# Fitting a nanobody to the helices and strand of an ABM domain

A protein surface that mixes aromatic rings with charged groups sets a binder two tasks: it must cover the rings closely, and it must supply partners for the polar groups that it shields from water. The site considered here, on an ABM domain-containing protein from the Terrabacteria group, posed this problem across a helical surface and a neighboring strand.

Target sequence: MYGTVAYLQTQPGAEANLLEQFRAKLPGLVTSYLFRMDAASNTYYAVVMFENKTAYVANANSPEQHTRYEAMRKLLTAEPEWHDGEVIHNMAYGL

Starting nanobody: EVQLVESGGGVVQPGGSLRLSCVASRITYEIIRMAWYRQTPGNQRDWLATIWLSGYKYYADSVKGRFTVSRDNAKNTVYLQMNSLRPEDTALYYCRDSNTGYWGQGTLVTVSS

Computed backbone of the complex, before any changes:
């Protein structure tokens, strides 16, 4: 699996609209999480994992992702901090 | 480790143009997102523009219409074309790999008569 851990800062009251940006099923998407952070208001970590790096890069290059990202940017107060990487260990129990 | 080297800074008169370059080396992965920032003394770095591997790009309102970001993926190079320069554009200009958070060392732009 390959993906990102992204740090997001939003305008006040944007949470519901932010959640809508994470509803889409994407080709090769395995799982995603959106964390509401305890320490600061309007602060989130998004975890987005694809089957492999090729699927992740294909999504990042797609017109559909640019449209989704443009909508998400309107909710943000700063550029996201992206932390892309390969998953080298995972364990999932039937959730 | 990725290394970023900015160049093309210098002294220019108001209304002038400069083209900055950012060359990335020691790359073991595709750099999906590259950004330009600038910094004046005593201030935080200000975001100016971001360009994605696909060529998708967007700008801060303060530079939209005057600055153009572009990239040459074969050379791992990102450019910032700066037109209609103003004294307030005087700053140290940085590129950043948005994936890893690496910064270049910066290139100085001075706009003065």
């Amino acid at each position: 699996m390959y993906g990102t851990v992204a740090y997001l800062q939003t305008q006040p009251g944007a949470e519901a609209n932010l959640l809508e940006q994470f509803r889409a099923k994407l080709p090769g998407l395995v799982t995603s999480y959106l964390f509401r952070m305890d320490a600061a208001s309007n602060t989130y970590y998004a975890v987005v994992m694809f089957e492999n790096k090729t699927a992740y890069v294909a999504n990042a290059n797609s017109p559909e992702q640019h449209t989704r990202y443009e909508a998400m940017r309107k909710l943000l107060t700063a550029e996201p901090e992206w932390h892309d990487g390969e998953v080298i260990h995972n364990m999932a129990y039937g959730l | 480790e990725v290394q970023l080297v900015e160049s093309g800074g210098g002294v220019v008169q108001p209304g002038g143009s400069l083209r900055l370059s950012c060359v990335a080396s020691r790359i073991t992965y595709e750099i999906i997102r590259m950004a330009w920032y600038r910094q004046t003394p005593g201030n935080q770095r200000d975001w100016l523009a971001t360009i994605w591997l696909s060529g998708y790009k967007y700008y801060a309102d303060s530079v939209k219409g005057r600055f153009t970001v572009s990239r040459d993926n074969a050379k791992n190079t990102v450019y910032l074309q700066m037109n209609s320069l103003r004294p307030e554009d005087t700053a140290l200009y940085y590129c950043r790999d948005s994936n890893t958070g690496y910064w270049g060392q910066g290139t100085l732009v001075t706009v003065s008569s």

All structures and changes in binding described here were computed, and none was checked by experiment. Residues are numbered sequentially along each chain, without an antibody numbering scheme.

In the starting model, the binder's CDR2 faced the target helices through Trp52, Ser54, Tyr56 and Tyr58, while its Trp47 and Thr50 met target Glu79 in a loop. Binder Ile32 in CDR1 lay against the target's own Tyr56. On the target strand, Trp82 and Asp84 met binder Arg33, and Asp84 also met binder Asn99 in CDR3. Each design was made from, and compared with, the best one so far, called the template.

## CDR2 and the helical surface

Replacing binder Leu53 with Phe left predicted binding about the same. Leucine only grazed target Val57 and Asn61, and phenylalanine only grazed Asn61, so the larger ring apparently found little to engage. The template kept Leu53.

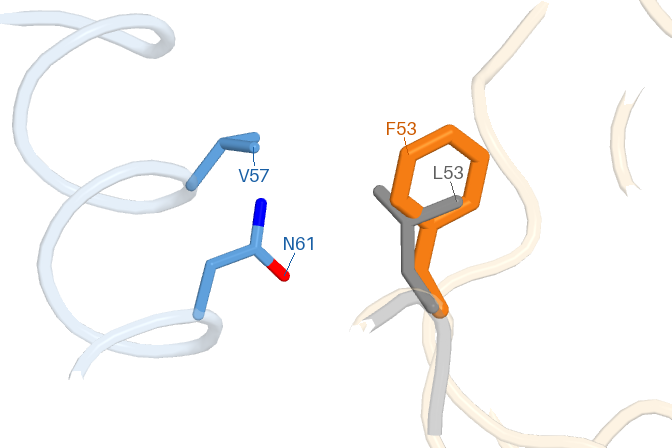
Binder Leu53 to Phe beside target Val57 and Asn61, with the old side chain in gray, the new one in orange and target residues in blue. Throughout, dashed lines are the polar contacts of just the one model drawn; the description keeps to bonds found in a majority of the models.

Changing binder Trp52 to Phe was predicted to diminish binding. The indole had spanned target Ala60, Tyr69 and Trp82, whereas the smaller ring reached only Tyr69. Nearby hydrogen bonds also rearranged, but the lost reach from helices to strand was a likely cause. Trp52 stayed.

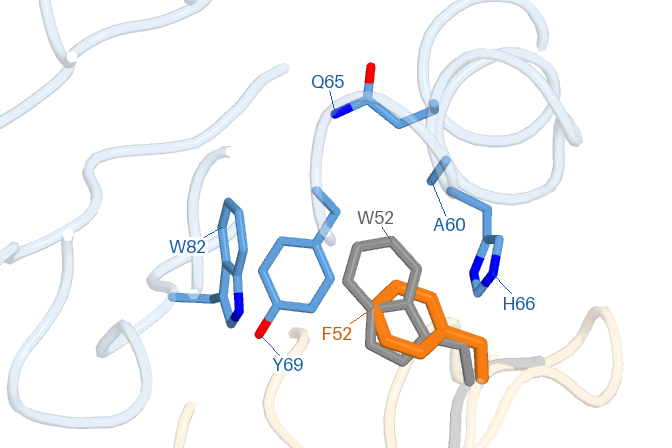
Binder Trp52 to Phe, with target Ala60, Gln65, His66, Tyr69 and Trp82.

The design carrying binder Tyr56 to His scored about level with the template. Tyrosine had rested against target His66 and Tyr69 and hydrogen bonded to Glu70; histidine engaged only His66, but added a hydrogen bond to it. Binder Tyr58 also switched its hydrogen bonding from target Tyr69 and Glu79 to His66. Gains and losses may have balanced, and the replacement was not adopted.

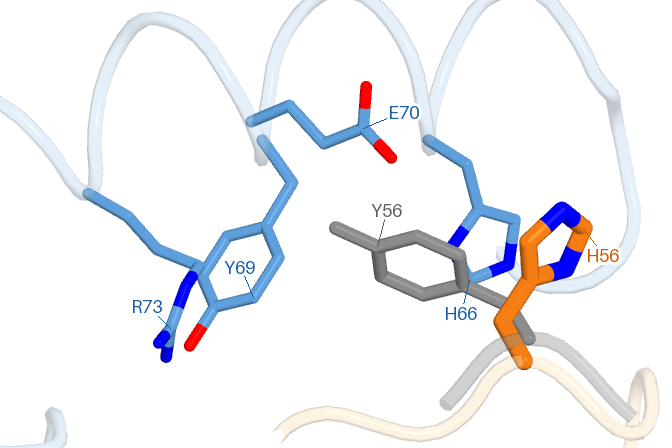
Binder Tyr56 to His, with target His66, Tyr69, Glu70 and Arg73.

Changing binder Ser54 to Ala was predicted to boost binding, and this design became the template. Alanine kept the contact with target Asn61 while giving up serine's hydrogen bond to His66. A hydroxyl must shed water to enter an interface, and this one may not have repaid that cost.

Elsewhere, binder Arg33 gained a hydrogen bond to target Tyr56, and the binder's framework residue Trp47 reached target Arg73. Binder Tyr56 lost its bond to target Glu70, and binder Tyr58 again switched to target His66. That switch had also accompanied a weaker design and an unchanged one, so it could not by itself explain the gain.

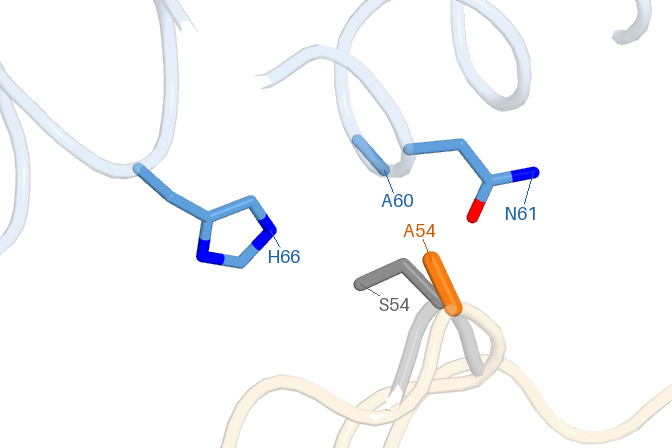
Binder Ser54 to Ala, with target Ala60, Asn61 and His66.

## CDR3 at the strand, CDR1 and CDR2 at the helices

With Ser98 to Gly in CDR3, the nanobody was expected to be a stronger binder. Serine had pressed against target Trp82, which glycine scarcely reached. The contacts alone did not explain the gain, although relief of crowding or greater backbone freedom could have contributed. Gly98 joined Ala54 in the template.

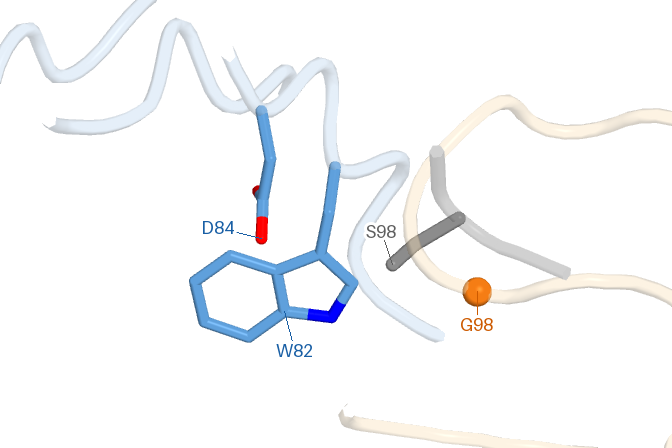
Binder Ser98 to Gly, with target Trp82 and Asp84.

Binder Ile32 to Leu made no appreciable difference to predicted binding. Leucine preserved the contact with target Tyr56 and added one with Val57, suggesting that either aliphatic shape suited this nonpolar patch. The template retained isoleucine.

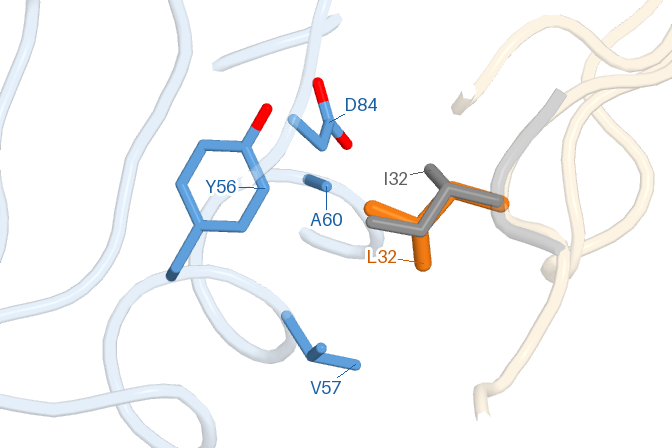
Binder Ile32 to Leu, with target Tyr56, Val57, Ala60 and Asp84.

The design with binder Tyr58 to Phe scored far below the template and was set aside. The ring still lay among target Tyr69, Glu70 and Arg73 and touched His66, but without a hydroxyl it could no longer hydrogen bond to that histidine. The bond from binder Arg33 to target Tyr56 disappeared too. Because the ring's packing survived, the result pointed to a role for the hydroxyl in these polar surroundings.

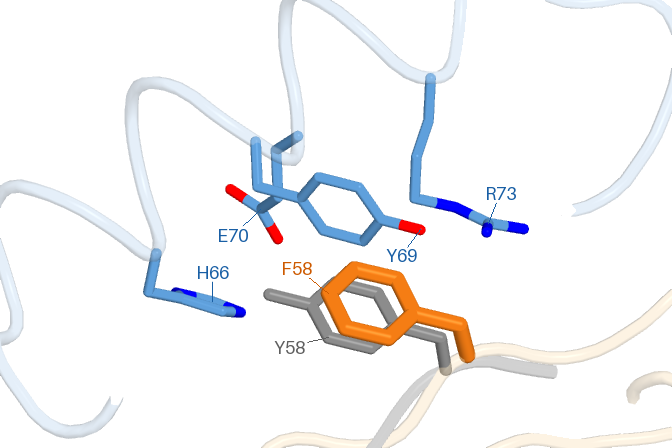
Binder Tyr58 to Phe, with target His66, Tyr69, Glu70 and Arg73.

In CDR1, binder Glu30 to Pro was predicted to leave binding essentially unchanged. Glutamate had brushed target Val57, while proline settled against Lys53. Tolerance of such different side chains suggested a peripheral position, and Glu30 remained.

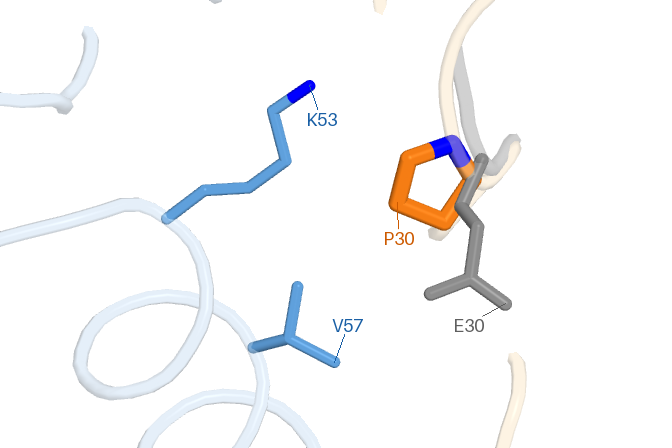
Binder Glu30 to Pro, with target Lys53 and Val57.

In CDR2, binder Tyr56 to Pro was predicted to diminish binding greatly. Both residues touched target His66, so the contacts offered no clear explanation. Proline lacks an aromatic face and a backbone NH, and it restricts loop geometry; any of these might have mattered. The template kept tyrosine.

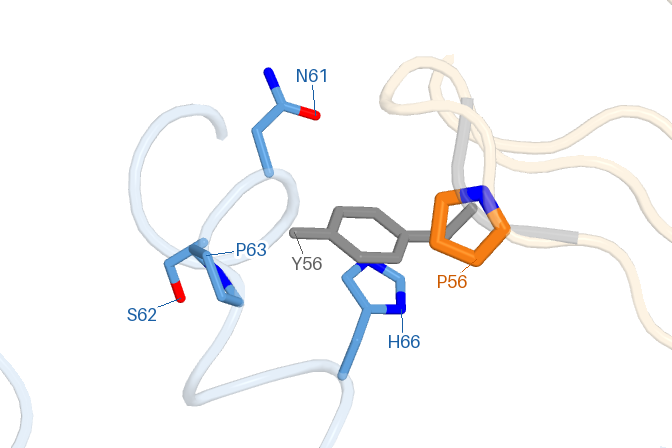
Binder Tyr56 to Pro, with target Asn61, Ser62, Pro63 and His66.

## Beside target Trp82 and Asn61

The nanobody with Gly98 to Leu was expected to be a weaker binder, and glycine stayed. Leucine restored close contact with target Trp82, but binder Arg33, which leaned on the same ring, lost its hydrogen bond to target Tyr56. Serine and leucine had now both pressed on Trp82 and both scored below glycine, consistent with limited room there.

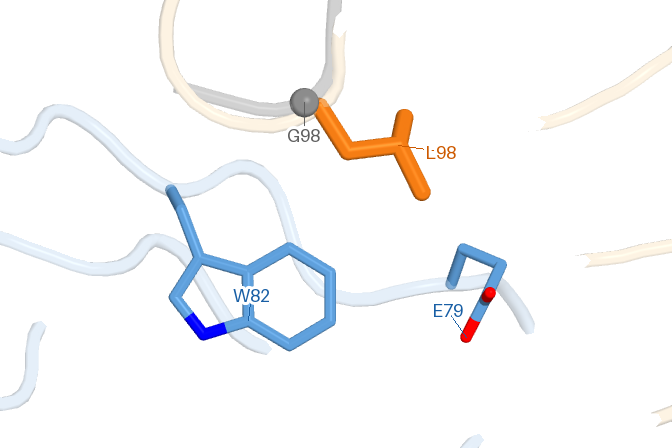
Binder Gly98 to Leu, with target Glu79 and Trp82.

Binder Ala54 to Gln scored below the template. Glutamine touched target Asn61 just as alanine had, and its amide gained no hydrogen bond to the target. Taken with the serine result, this suggested a preference for a small nonpolar side chain. Ala54 was retained.

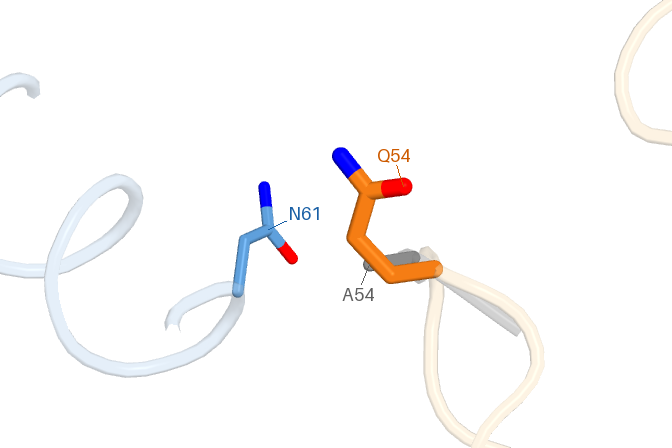
Binder Ala54 to Gln, with target Asn61.

## CDR1 between target Tyr56 and Asp84

Binder Ile32 to Arg was predicted to diminish binding sharply. Arginine abandoned the nonpolar contact with target Tyr56, formed a hydrogen bond to target Tyr2 and a salt bridge with Asp84, and brought its positive charge close to target Lys53. Meanwhile, binder Asn99 lost its contact with Asp84, including the hydrogen bond between their backbones. The new polar pairings probably failed to offset the repulsion and the displaced contacts, and Ile32 stayed.

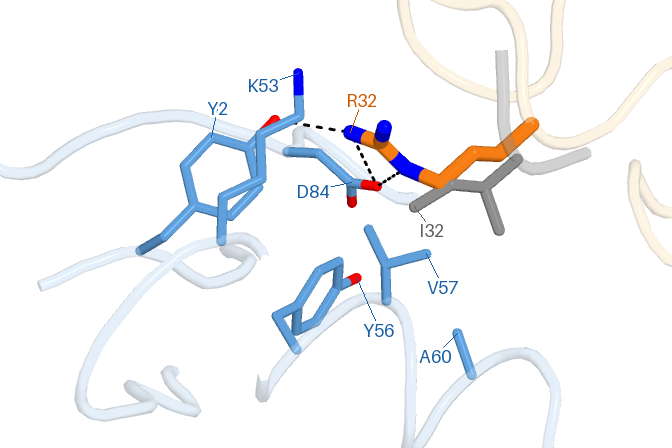
Binder Ile32 to Arg, with target Tyr2, Lys53, Tyr56 and Asp84 among the residues shown.

With Arg33 to Phe, the nanobody was expected to be a much weaker binder. Arginine had lain against target Trp82, hydrogen bonded to target Tyr56 and paired with the charge of Asp84. Phenylalanine could not be placed reliably in the model, so its contacts were unknown, but its side chain can supply neither polar interaction. The template kept Arg33.

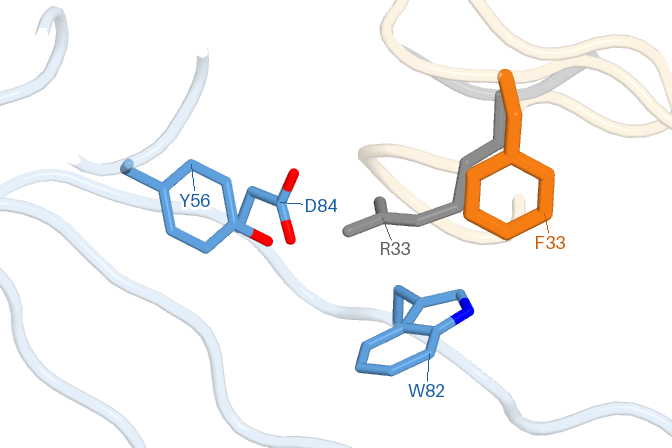
Binder Arg33 to Phe, with target Tyr56, Trp82 and Asp84.

## The strand backbone and the surface around target His66

A design combining binder Lys57 to Ala, Gly98 to Ala and Asn99 to Ser scored above the template and took its place. Position 57 in CDR2 had no persistent contact with the target before or after. Ala98, like glycine, only skimmed target Trp82. Ser99 still touched target Asp84 and preserved the hydrogen bond between their backbones, which needs no particular side-chain group. Binder Trp47 lost its contact with target Arg73. These contacts did not account for the gain, and no single replacement could be credited.

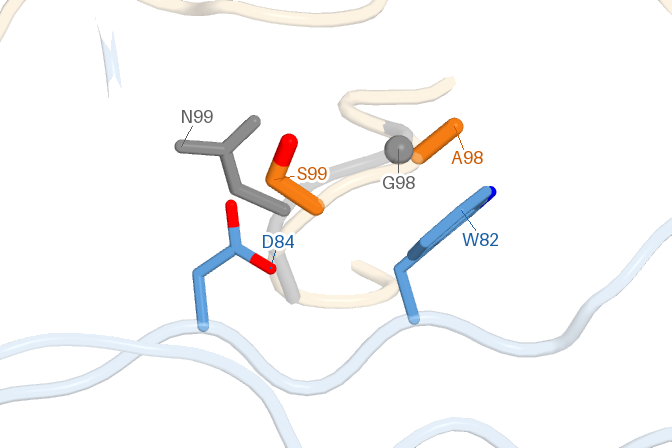
Binder Asn99 to Ser and Gly98 to Ala, with target Trp82 and Asp84.

On this template, binder Tyr56 to Glu was predicted to diminish binding greatly and was not kept. Glutamate still touched target His66, but binder Tyr58 no longer lay against that histidine, while binder Leu53 moved onto target Asn61. Repulsion from target Glu70 may have contributed. More broadly, the tolerance of histidine, but of neither proline nor glutamate, suggested that position 56 favored an aromatic ring.

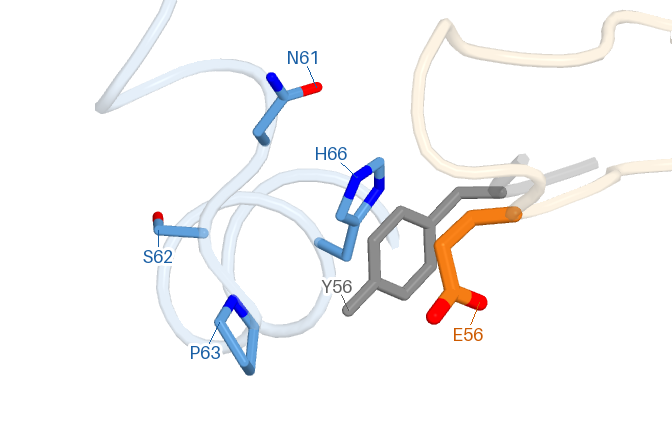
Binder Tyr56 to Glu, with target Asn61, Ser62, Pro63 and His66.

The design with binder Tyr58 to Leu scored below the template, which stayed unchanged. Leucine kept contact with target Tyr69, Glu70 and Arg73 but lost His66, hydrogen bond included. Binder Trp52 also drew away from target Ala60 and Trp82. New contacts from binder Ile32, Tyr56 and Ala98 to target Val57, Pro63 and Trp82, respectively, apparently did not compensate. As with phenylalanine, nonpolar bulk seemed an inadequate substitute for a ring bearing a hydroxyl.

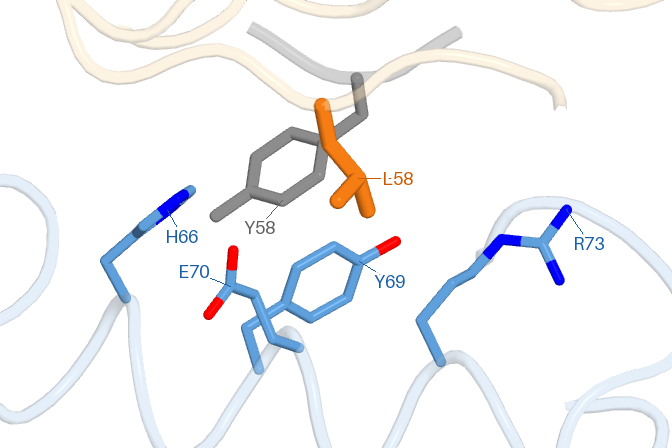
Binder Tyr58 to Leu, with target His66, Tyr69, Glu70 and Arg73.

## The interface as a whole

The best design overall differed from the start by Ser54 to Ala, Lys57 to Ala, Ser98 to Ala (by way of glycine) and Asn99 to Ser. It was expected to be a far stronger binder than the starting nanobody, and its interface was modeled with confidence.

Final nanobody: EVQLVESGGGVVQPGGSLRLSCVASRITYEIIRMAWYRQTPGNQRDWLATIWLAGYAYYADSVKGRFTVSRDNAKNTVYLQMNSLRPEDTALYYCRDASTGYWGQGTLVTVSS

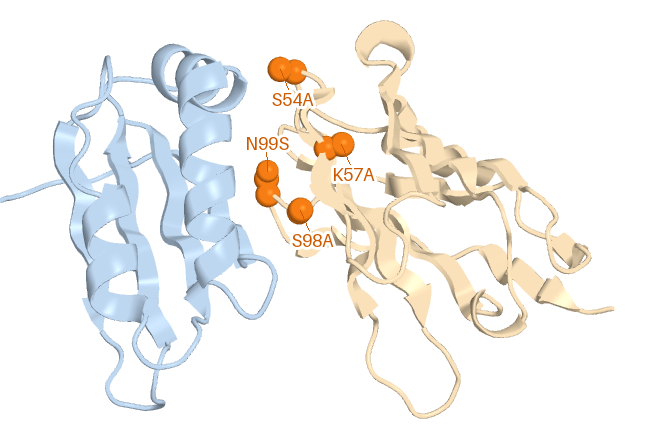
The final complex, with the target in pale blue, the binder in pale orange and side chains that differ from the start as orange spheres.

The predictions favored an interface carried by binder Arg33, Trp52 and Tyr58. Arginine matched the cluster of target Tyr56, Trp82 and Asp84, tryptophan spanned the helices and strand, and tyrosine offered its hydroxyl to target His66. In support, they favored an aliphatic side chain at binder position 32, an aromatic one at 56, alanine at 54, and a residue at 98 small enough to leave target Trp82 uncrowded. The best design also retained the backbone bond from binder position 99 to target Asp84 and the contacts of binder Trp47 and Thr50 with target Glu79, although their contributions were never isolated.

Binder positions 30 and 53 each tolerated the one replacement tried. The predictions disfavored arginine at 32, phenylalanine at 33 or 52, polar side chains at 54, proline or glutamate at 56, nonpolar substitutes for tyrosine at 58, and bulk at 98. Overall, they favored keeping the large central side chains intact and their neighbors at 54 and 98 small.